Side-chain replacements in a minibinder for lumazine synthase

The target is 6,7-dimethyl-8-ribityllumazine synthase from Methylocella silvestris.

Target sequence: MAIPRRSLTELDQNAAGAHFLIVEARYYDSIGAMLLAGAKAALERARASHELVSVPGALEIPIAIEIATDQAKRAGAPFAGAVALGCVIRGETYHFEIVAAESARALMQLAVAHKLPLGNGILTVDTEAQAEERADPDRGDKGGDAARAAVALHCLARRAGALS

Starting binder: SEEEEILAIMFNHFMDSFYDAYSASGGSDSDDDDDAVYDFFSSIAADLFKKGLISAEEYEFFLRLLEEYLKER

This is the structural model for those sequences.
């Protein structure tokens, strides 16, 4: 049974004391800044803190999440979850499709294999205008949506752990 | 189960994010696009199962989620 999108992206949940990882790809600087602003605002509203890691492109995001989360676990201070932020805009079709498909594959594999609360805010669009609409915190706010999804998954996992 | 609920939530979030971005690219209106999406995500689930990273029960559940999602879009 699918859970409605509203329950993940529109919930104001309290995650005070939770520390999230944001991994961002800086290929499109202005789009990245908007995604990050939305994600930070959503985490602040949830009373969560964050650590930021920047990578060159969307293909680097999944490995950076894996490395950083593994290091945090070994240090005894695991992240509550992670937020992936990036933007891929269609140009030459084969390059776009490879970046979009392989980053999505790696993110899903990582999240499922490790049961990691993970919000996917990697935009894959045809134009910069579409990216701006989705990234703008006052419009699509997909960075905020990704952060809210990570928070919601973390809160669910926390409740499940308390019930075990 | 607890793990099935978490998998369903993550799966729906990824599919919603994927289709929001994919629809912006002009896809998702044809049955051919849905077949390609099914093949892509089902291969991810199969690989996770082959590697022992998910159970057979989780693998079958993943496929049900994928089929249900694509049927209801």
């Amino acid at each position: 049974m699918a859970i409605p999108r509203r329950s993940l992206t529109e919930l104001d949940q309290n995650a005070a004391g939770a520390h999230f990882l944001i991994v961002e790809a800086r290929y499109y600087d202005s789009i990245g800044a908007m995604l990050l602003a939305g994600a930070k605002a959503a985490l602040e509203r949830a009373r969560a803190s964050h650590e930021l890691v920047s990578v060159p492109g969307a293909l680097e995001i999944p490995i950076a999440i894996e490395i950083a989360t593994d290091q945090a676990k070994r240090a005894g201070a695991p992240f509550a979850g992670a937020v992936a932020l990036g933007c891929v805009i269609r140009g030459e079709t084969y390059h776009f499709e490879i970046v979009a498909a392989e980053s999505a594959r790696a993110l899903m594999q990582l999240a499922v294999a490790h049961k990691l609360p993970l919000g996917n805010g990697i935009l894959t669009v045809d134009t910069e205008a579409q990216a701006e609409e989705r990234a703008d915190p006052d419009r699509g706010d997909k960075g905020g949506d990704a952060a809210r999804a990570a928070v919601a998954l973390h809160c669910l996992a926390r409740r499940a752990g308390a019930l075990s | 189960s607890e793990e099935e609920e978490i998998l369903a939530i993550m799966f729906n979030h990824f599919m919603d994010s994927f289709y929001d971005a994919y629809s912006a690219s002009g896809g998702s209106d044809s049955d051919d696009d849905d077949d390609a999406v099914y093949d892509f995500f089902s291969s991810i689930a199969a690989d996770l199962f082959k590697k022992g990273l998910i159970s057979a029960e989780e693998y079958e559940f993943f496929l049900r989620l994928l089929e249900e999602y694509l049927k209801e879009r």

All structures and binding outcomes here are computational predictions, not measurements.

The first round makes the replacement S25L in the binder's first helix, where serine only grazes target D126. True or false: the variant is predicted to bind less well than the starting design. False; it is expected to bind better. Leucine rests against target R90, F96, V125 and D126, and its backbone hydrogen-bonds to R90. It probably covers a partly nonpolar patch that serine leaves open. This variant becomes the reference, the best design so far, on which the next round builds.

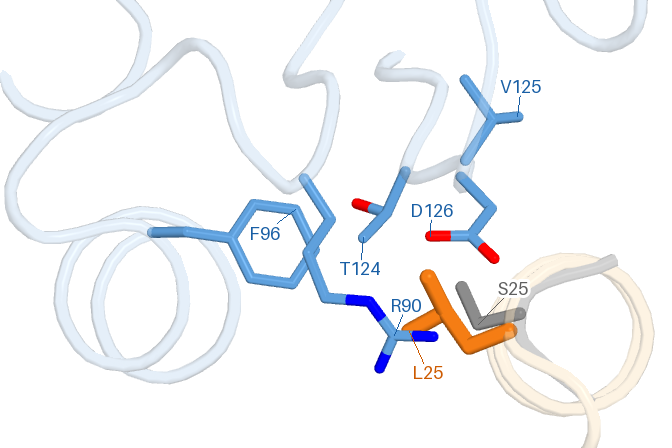
S25L near target R90, F96, V125 and D126, with the old side chain gray, the new one orange and target residues blue. In every panel, a dashed line is a polar contact in that particular model; some don't hold up in repeat predictions, and the text doesn't count them.

Does L25W, replacing that leucine against target R90, F96, V125 and D126, do anything to predicted binding? Yes, it weakens it greatly. The binder can no longer be placed reliably, so its contacts are unknown. The rigid indole may be too large for the patch. Leucine stays.

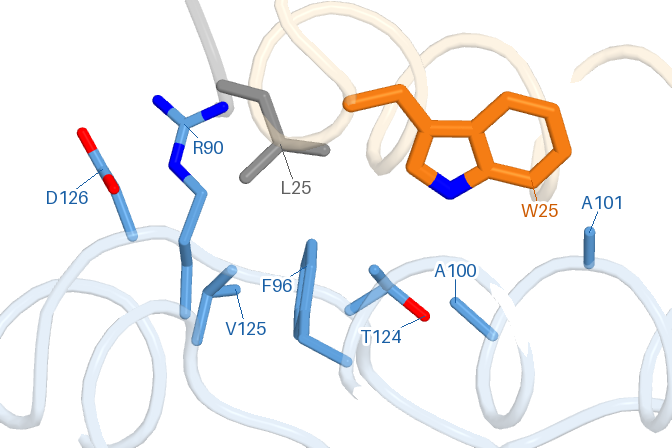
L25W laid onto the earlier design's pose, near target R90, F96 and V125.

Binder L25 covers the same patch, while E58, in the third helix, forms a salt bridge with target K115. Would L25M/E58Y be a predicted gain or loss? A large loss, with no trustworthy binding arrangement. Methionine lacks leucine's branched shape and tyrosine lacks glutamate's charge, but either could be responsible. Neither is kept.

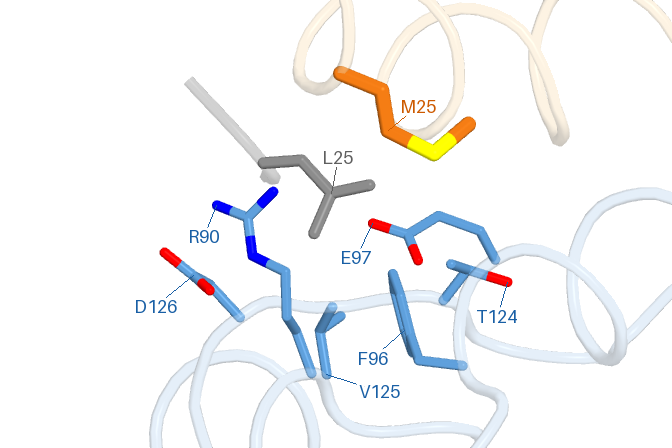
L25M laid onto the earlier design's pose, near target R90, F96 and V125.

In the binder's second helix, D47 hydrogen-bonds to target Q109. Is D47N predicted to bind better or worse than the reference? Far worse, and the model finds no convincing placement. Asparagine can also hydrogen-bond, so that contact does not explain the result. The negative charge may be what matters, and aspartate stays.

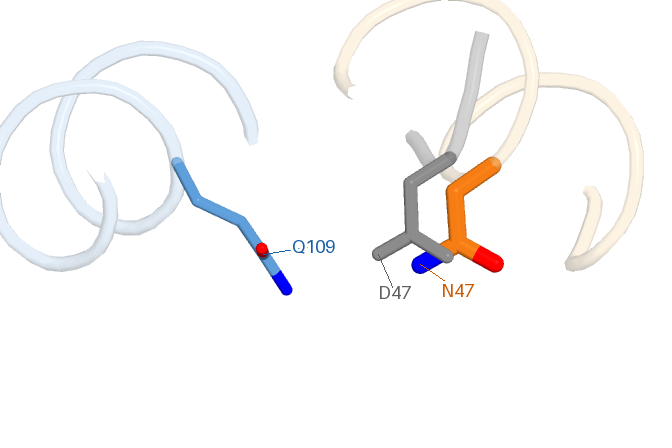
D47N beside target Q109.

H13, in the binder's first helix, touches target L8, G119 and A149 and hydrogen-bonds to the N120 backbone. True or false: H13N lowers predicted binding. True. Asparagine keeps the hydrogen bond and A149 but loses L8 and G119, while binder F14 loses target A111 and L118. The histidine ring seems to fill space as well as supply a polar group, and it is retained.

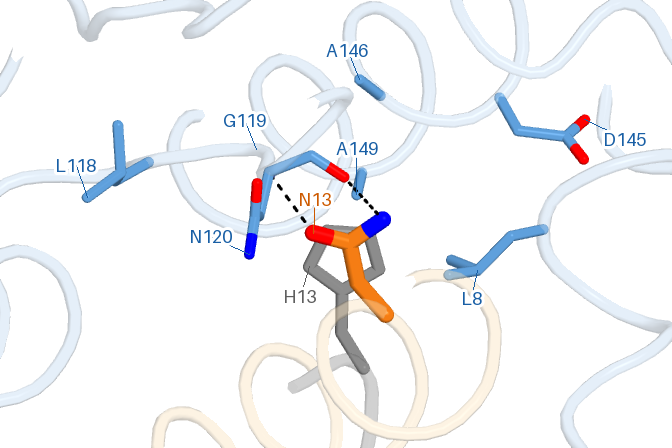
H13N among target L8, G119, N120 and A149.

On the same helix, L7 touches target V112, and F14 sits among target L107, M108, A111, L118 and N120. Does L7F/F14W affect predicted binding? Yes, it weakens it. F7 still meets V112, while W14 gains a hydrogen bond to the L118 backbone but loses A111. The larger rings may fit less comfortably, though their effects cannot be separated. Both are dropped.

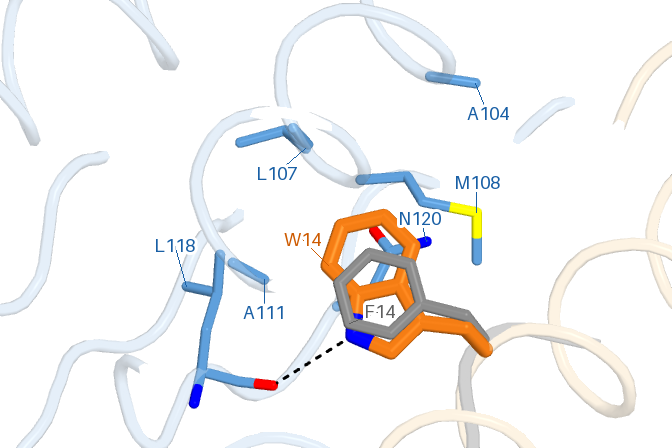
F14W among target L107, M108, A111, L118 and N120.

Binder I6 lies against L156 and A157 on a target helix. Would I6W be a gain or a loss in the prediction? A gain. Tryptophan keeps both contacts, reaches target K115, L116, P117 and L153, and hydrogen-bonds to the L153 backbone. Its broad ring apparently spans the space between helix and loop, outweighing contacts lost by binder L7 and F14. The reference now includes I6W.

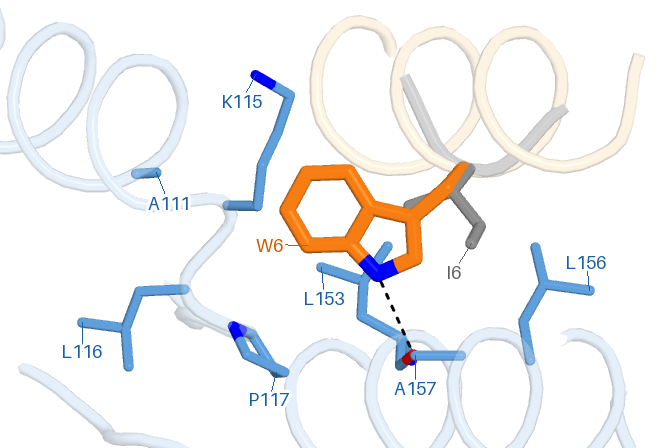
I6W between target K115, L116 and P117 and target L153, L156 and A157.

L53, in a binder loop, touches target A113. Should L53S be expected to bind better or worse than the reference? Neither; about the same. Serine still meets A113, suggesting that this contact needs little bulk. The hydrogen bond from binder D47 to target Q109 disappears without evident cost. The reference is unchanged.

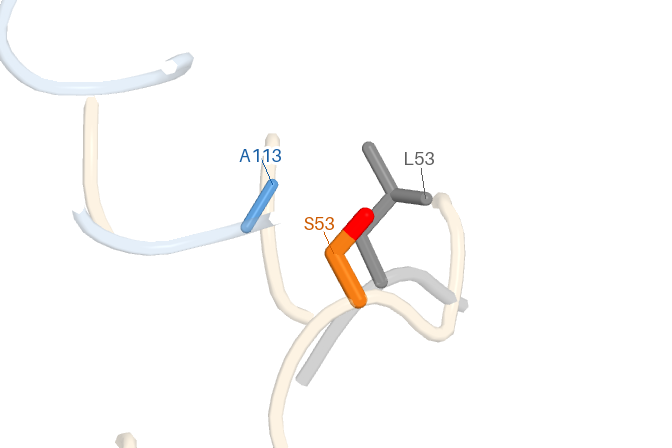
L53S beside target A113.

Near the start of the binder, E2 touches target A160, and in the second helix F41 touches target M108. True or false: E2V/F41L is predicted to bind less well than the reference. False; predicted binding improves. Valine meets both L156 and A160, nonpolar partners that plausibly suit it, while L41 makes no lasting target contact. Binder K51 gains a hydrogen bond to target Q109, and binder E58 loses its salt bridge. Both replacements carry forward, with the credit unassigned.

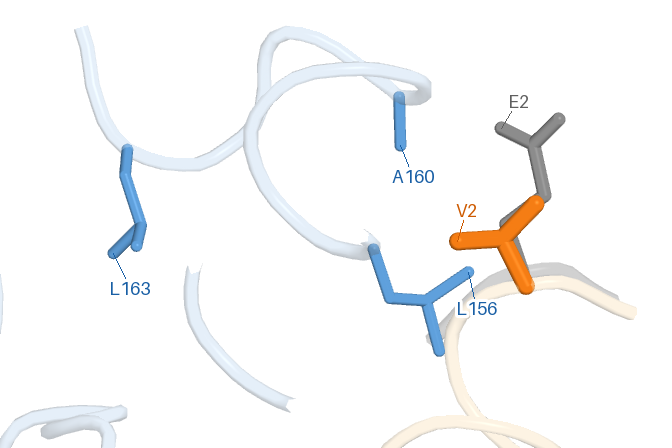
E2V near target L156, A160 and L163.

In the binder's first helix, A8 has no persistent target contact and D16 forms a salt bridge with target R5. Does A8F/D16F change predicted binding at all? Yes, it weakens it. F8 reaches target I3 and P4, but F16 only brushes target R6. Trading a charge pair for a largely unused ring may be the cost, though neither replacement is tested alone. Neither is kept.

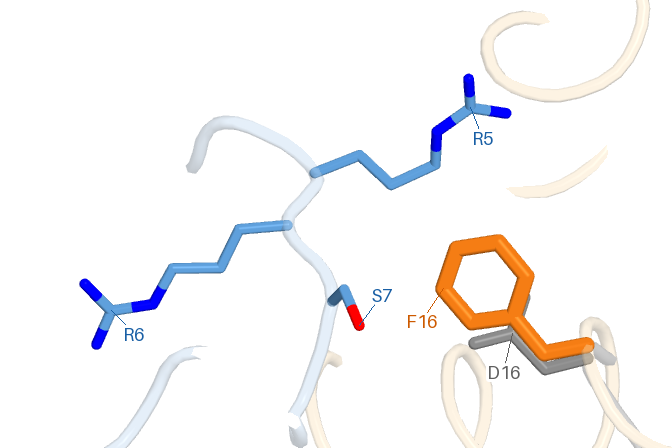
D16F near target R5, R6 and S7.

Binder W6 spans target K115, L116, P117, L153 and L156. Binder A24 touches target V125 and hydrogen-bonds through its backbone to target Q130. Would W6F/A24E be a predicted gain or loss? A large loss. Phenylalanine gives up L116 and the hydrogen bond to the L153 backbone. E24 bonds to Q130 and pairs with target R134, but sits near the like charge of target D126, and binder L25 loses V125 and D126. Either site could account for the drop, and the reference stands.

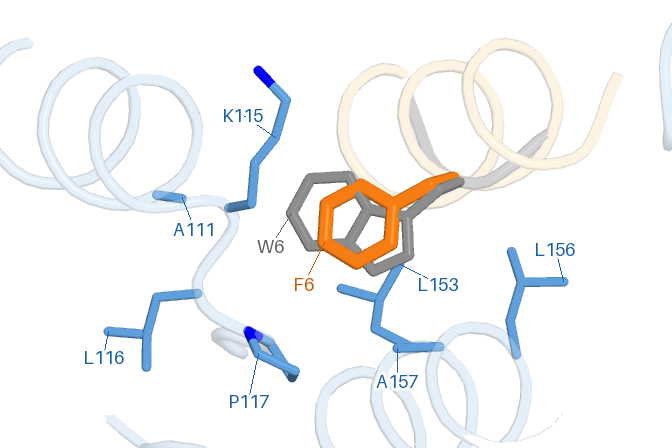
W6F among target K115, L116, P117, L153 and L156.

F40, in the binder's second helix, rests on target A101. Is F40Y predicted to bind better or worse than the reference? About the same. Tyrosine only skims target A101 and R105. Contacts along the binder's first helix are both gained and lost, and may cancel out. Phenylalanine remains.

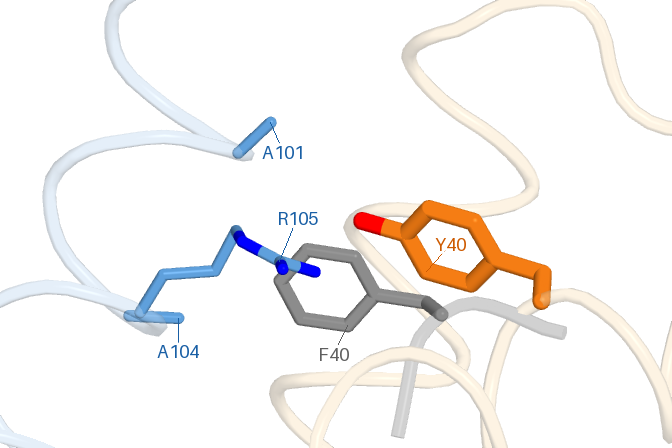
F40Y near target A101, A104 and R105.

Binder A24 meets target V125 and Q130, and binder L53 meets target A113. True or false: A24R/L53A lowers predicted binding. True. Arginine reaches target F96, hydrogen-bonds to the T124 backbone and pairs with D126, but approaches the positive R90. Binder L25 loses R90 and V125, while A53 keeps A113. Since serine was tolerated at 53, disruption around 24 seems likelier, though unproven. Both are set aside.

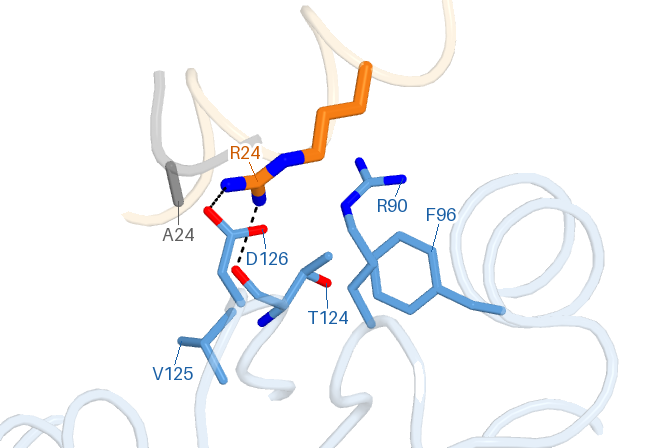
A24R near target R90, F96, T124 and D126, with the old binder laid onto the new pose.

Binder F14 now touches target L107, M108 and N120, while E68, in the third helix, grazes target A2. Does F14M/E68D do anything to predicted binding? Yes, it weakens it. Methionine keeps those three partners and adds L118, while D68 has no regular contact. Binder residues 20, 24 and 25 each lose a contact. A flexible chain may seat the helix less firmly than a ring, but the pair leaves that uncertain. The reference stays.

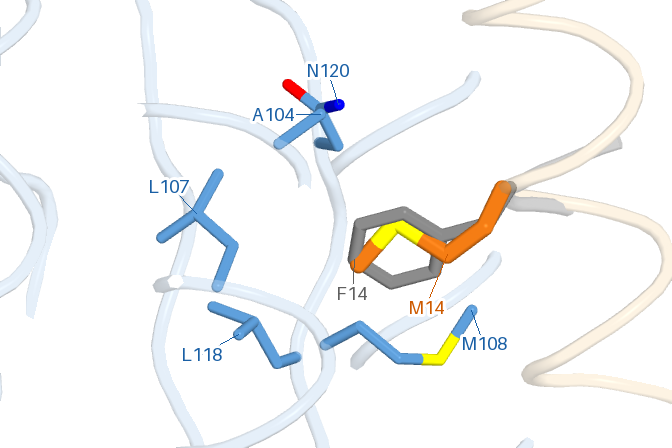
F14M among target L107, M108, L118 and N120.

F18, in the binder's first helix, brushes target A104, and E72, near the binder's end, brushes target M1 and A2. Would F18E/E72S be a gain or a loss? A predicted gain. E18 remains only just in reach of A104, S72 makes no lasting contact, and binder R73 comes near the like charge of target R5. These contacts do not explain the improvement. Both replacements enter the reference.

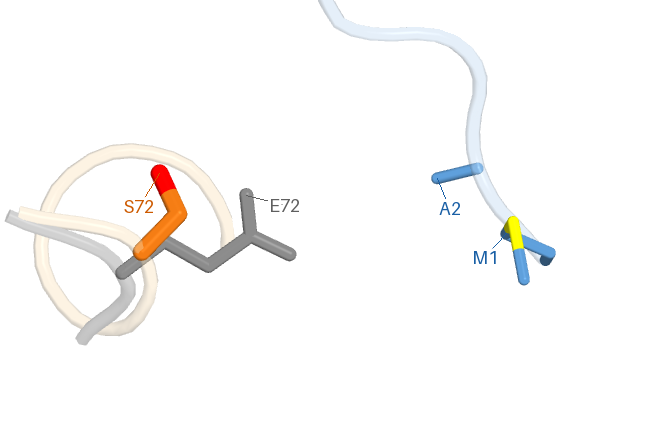
E72S near target M1 and A2.

Binder S17 hydrogen-bonds to the backbone of target N120, and binder F40 touches target A101 and A104. Is S17N/F40Y expected to bind better or worse than the reference? Worse. N17 hydrogen-bonds to target N120 and I122, and Y40 bonds to the A101 backbone but loses A104. The added bonds may not repay the cost of taking polar groups out of water. F40Y was neutral on an earlier reference, which points tentatively to S17N. Neither is kept.

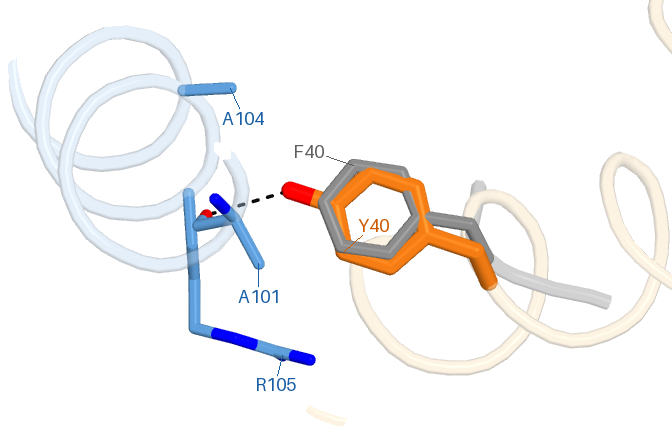
F40Y beside target A101, A104 and R105.

In the binder's first helix, M10 sits against target A111 and L153, and N12 grazes target R5. True or false: M10L/N12H is predicted to bind less well than the reference. False; it is expected to bind better. Leucine keeps both partners, H12 has no persistent contact, and binder D16 loses its salt bridge to R5. Leucine may fill the nonpolar site with less flexibility to give up, but the contacts do not settle the cause. The pair joins the reference.

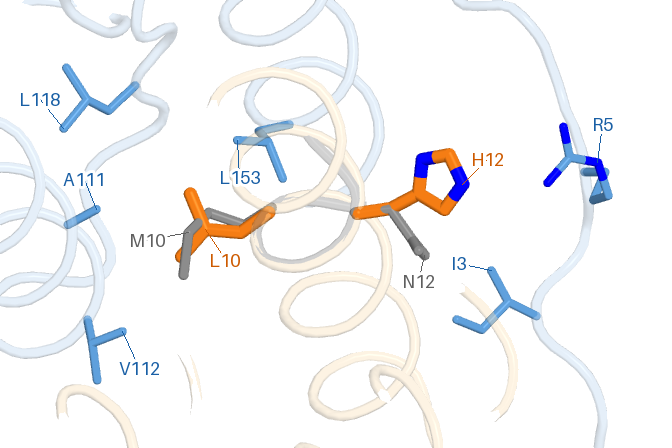
M10L/N12H near target R5, A111 and L153.

In the binder's loop, L53 now touches target Q109 and A113, and I54 just reaches target V112. Does L53S/I54L alter predicted binding? Yes, it weakens it. L54 settles against V112, but S53 keeps only A113, and binder D20 loses its salt bridge to target R134. L53S was neutral before, so either I54L is unfavorable or L53 matters more in this reference. Both are dropped.

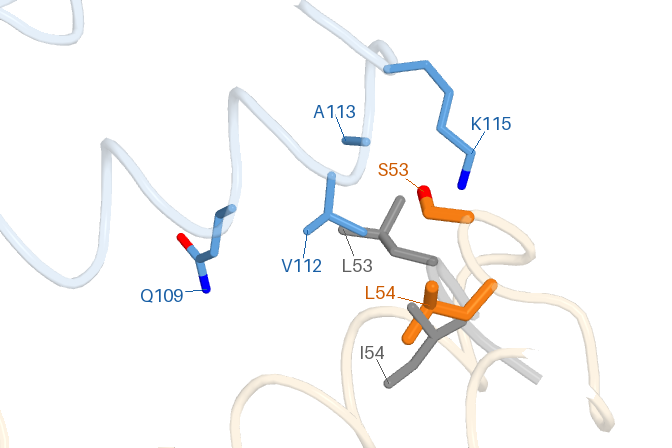
L53S/I54L near target Q109, V112 and A113.

The best design overall carries E2V/I6W/M10L/N12H/F18E/S25L/F41L/E72S. It is predicted to bind far better than the start, with a confidently modelled interface.

Final binder: SVEEEWLAILFHHFMDSEYDAYSALGGSDSDDDDDAVYDFLSSIAADLFKKGLISAEEYEFFLRLLEEYLKSR

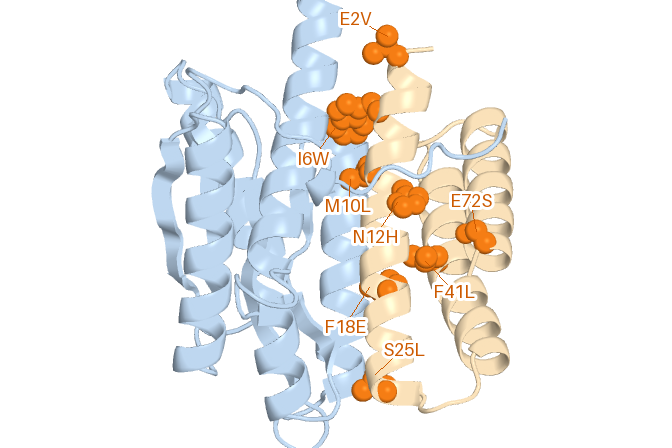
The whole final complex, with the target pale blue, the binder pale orange and side chains that differ from the start as orange spheres.

The predictions favor a binder whose first helix carries well-fitted nonpolar side chains. The clearest cases are tryptophan at 6, between the target's K115–P117 loop and L153 and L156, and leucine at 25, against target R90, F96, V125 and D126. Histidine at 13 supplies both bulk and a hydrogen bond to the target N120 backbone. Less certainly, since they were tested only in pairs, the predictions favor valine at 2, leucine at 10, phenylalanine at 14 and a small residue at 24.

On the second helix they favor aspartate at 47, which pairs with target R105 in the final model. Binder F40, I44 and L48 line the target helix from A101 to V112, and binder D20 pairs with target R134. The predictions argue against tryptophan at 25, asparagine at 13 or 47 and, tentatively, long charged side chains at 24, where target D126 and R90 put both kinds of charge nearby. Extra hydrogen bonds or salt bridges do not by themselves improve predicted binding, and they are best avoided where they cost existing packing.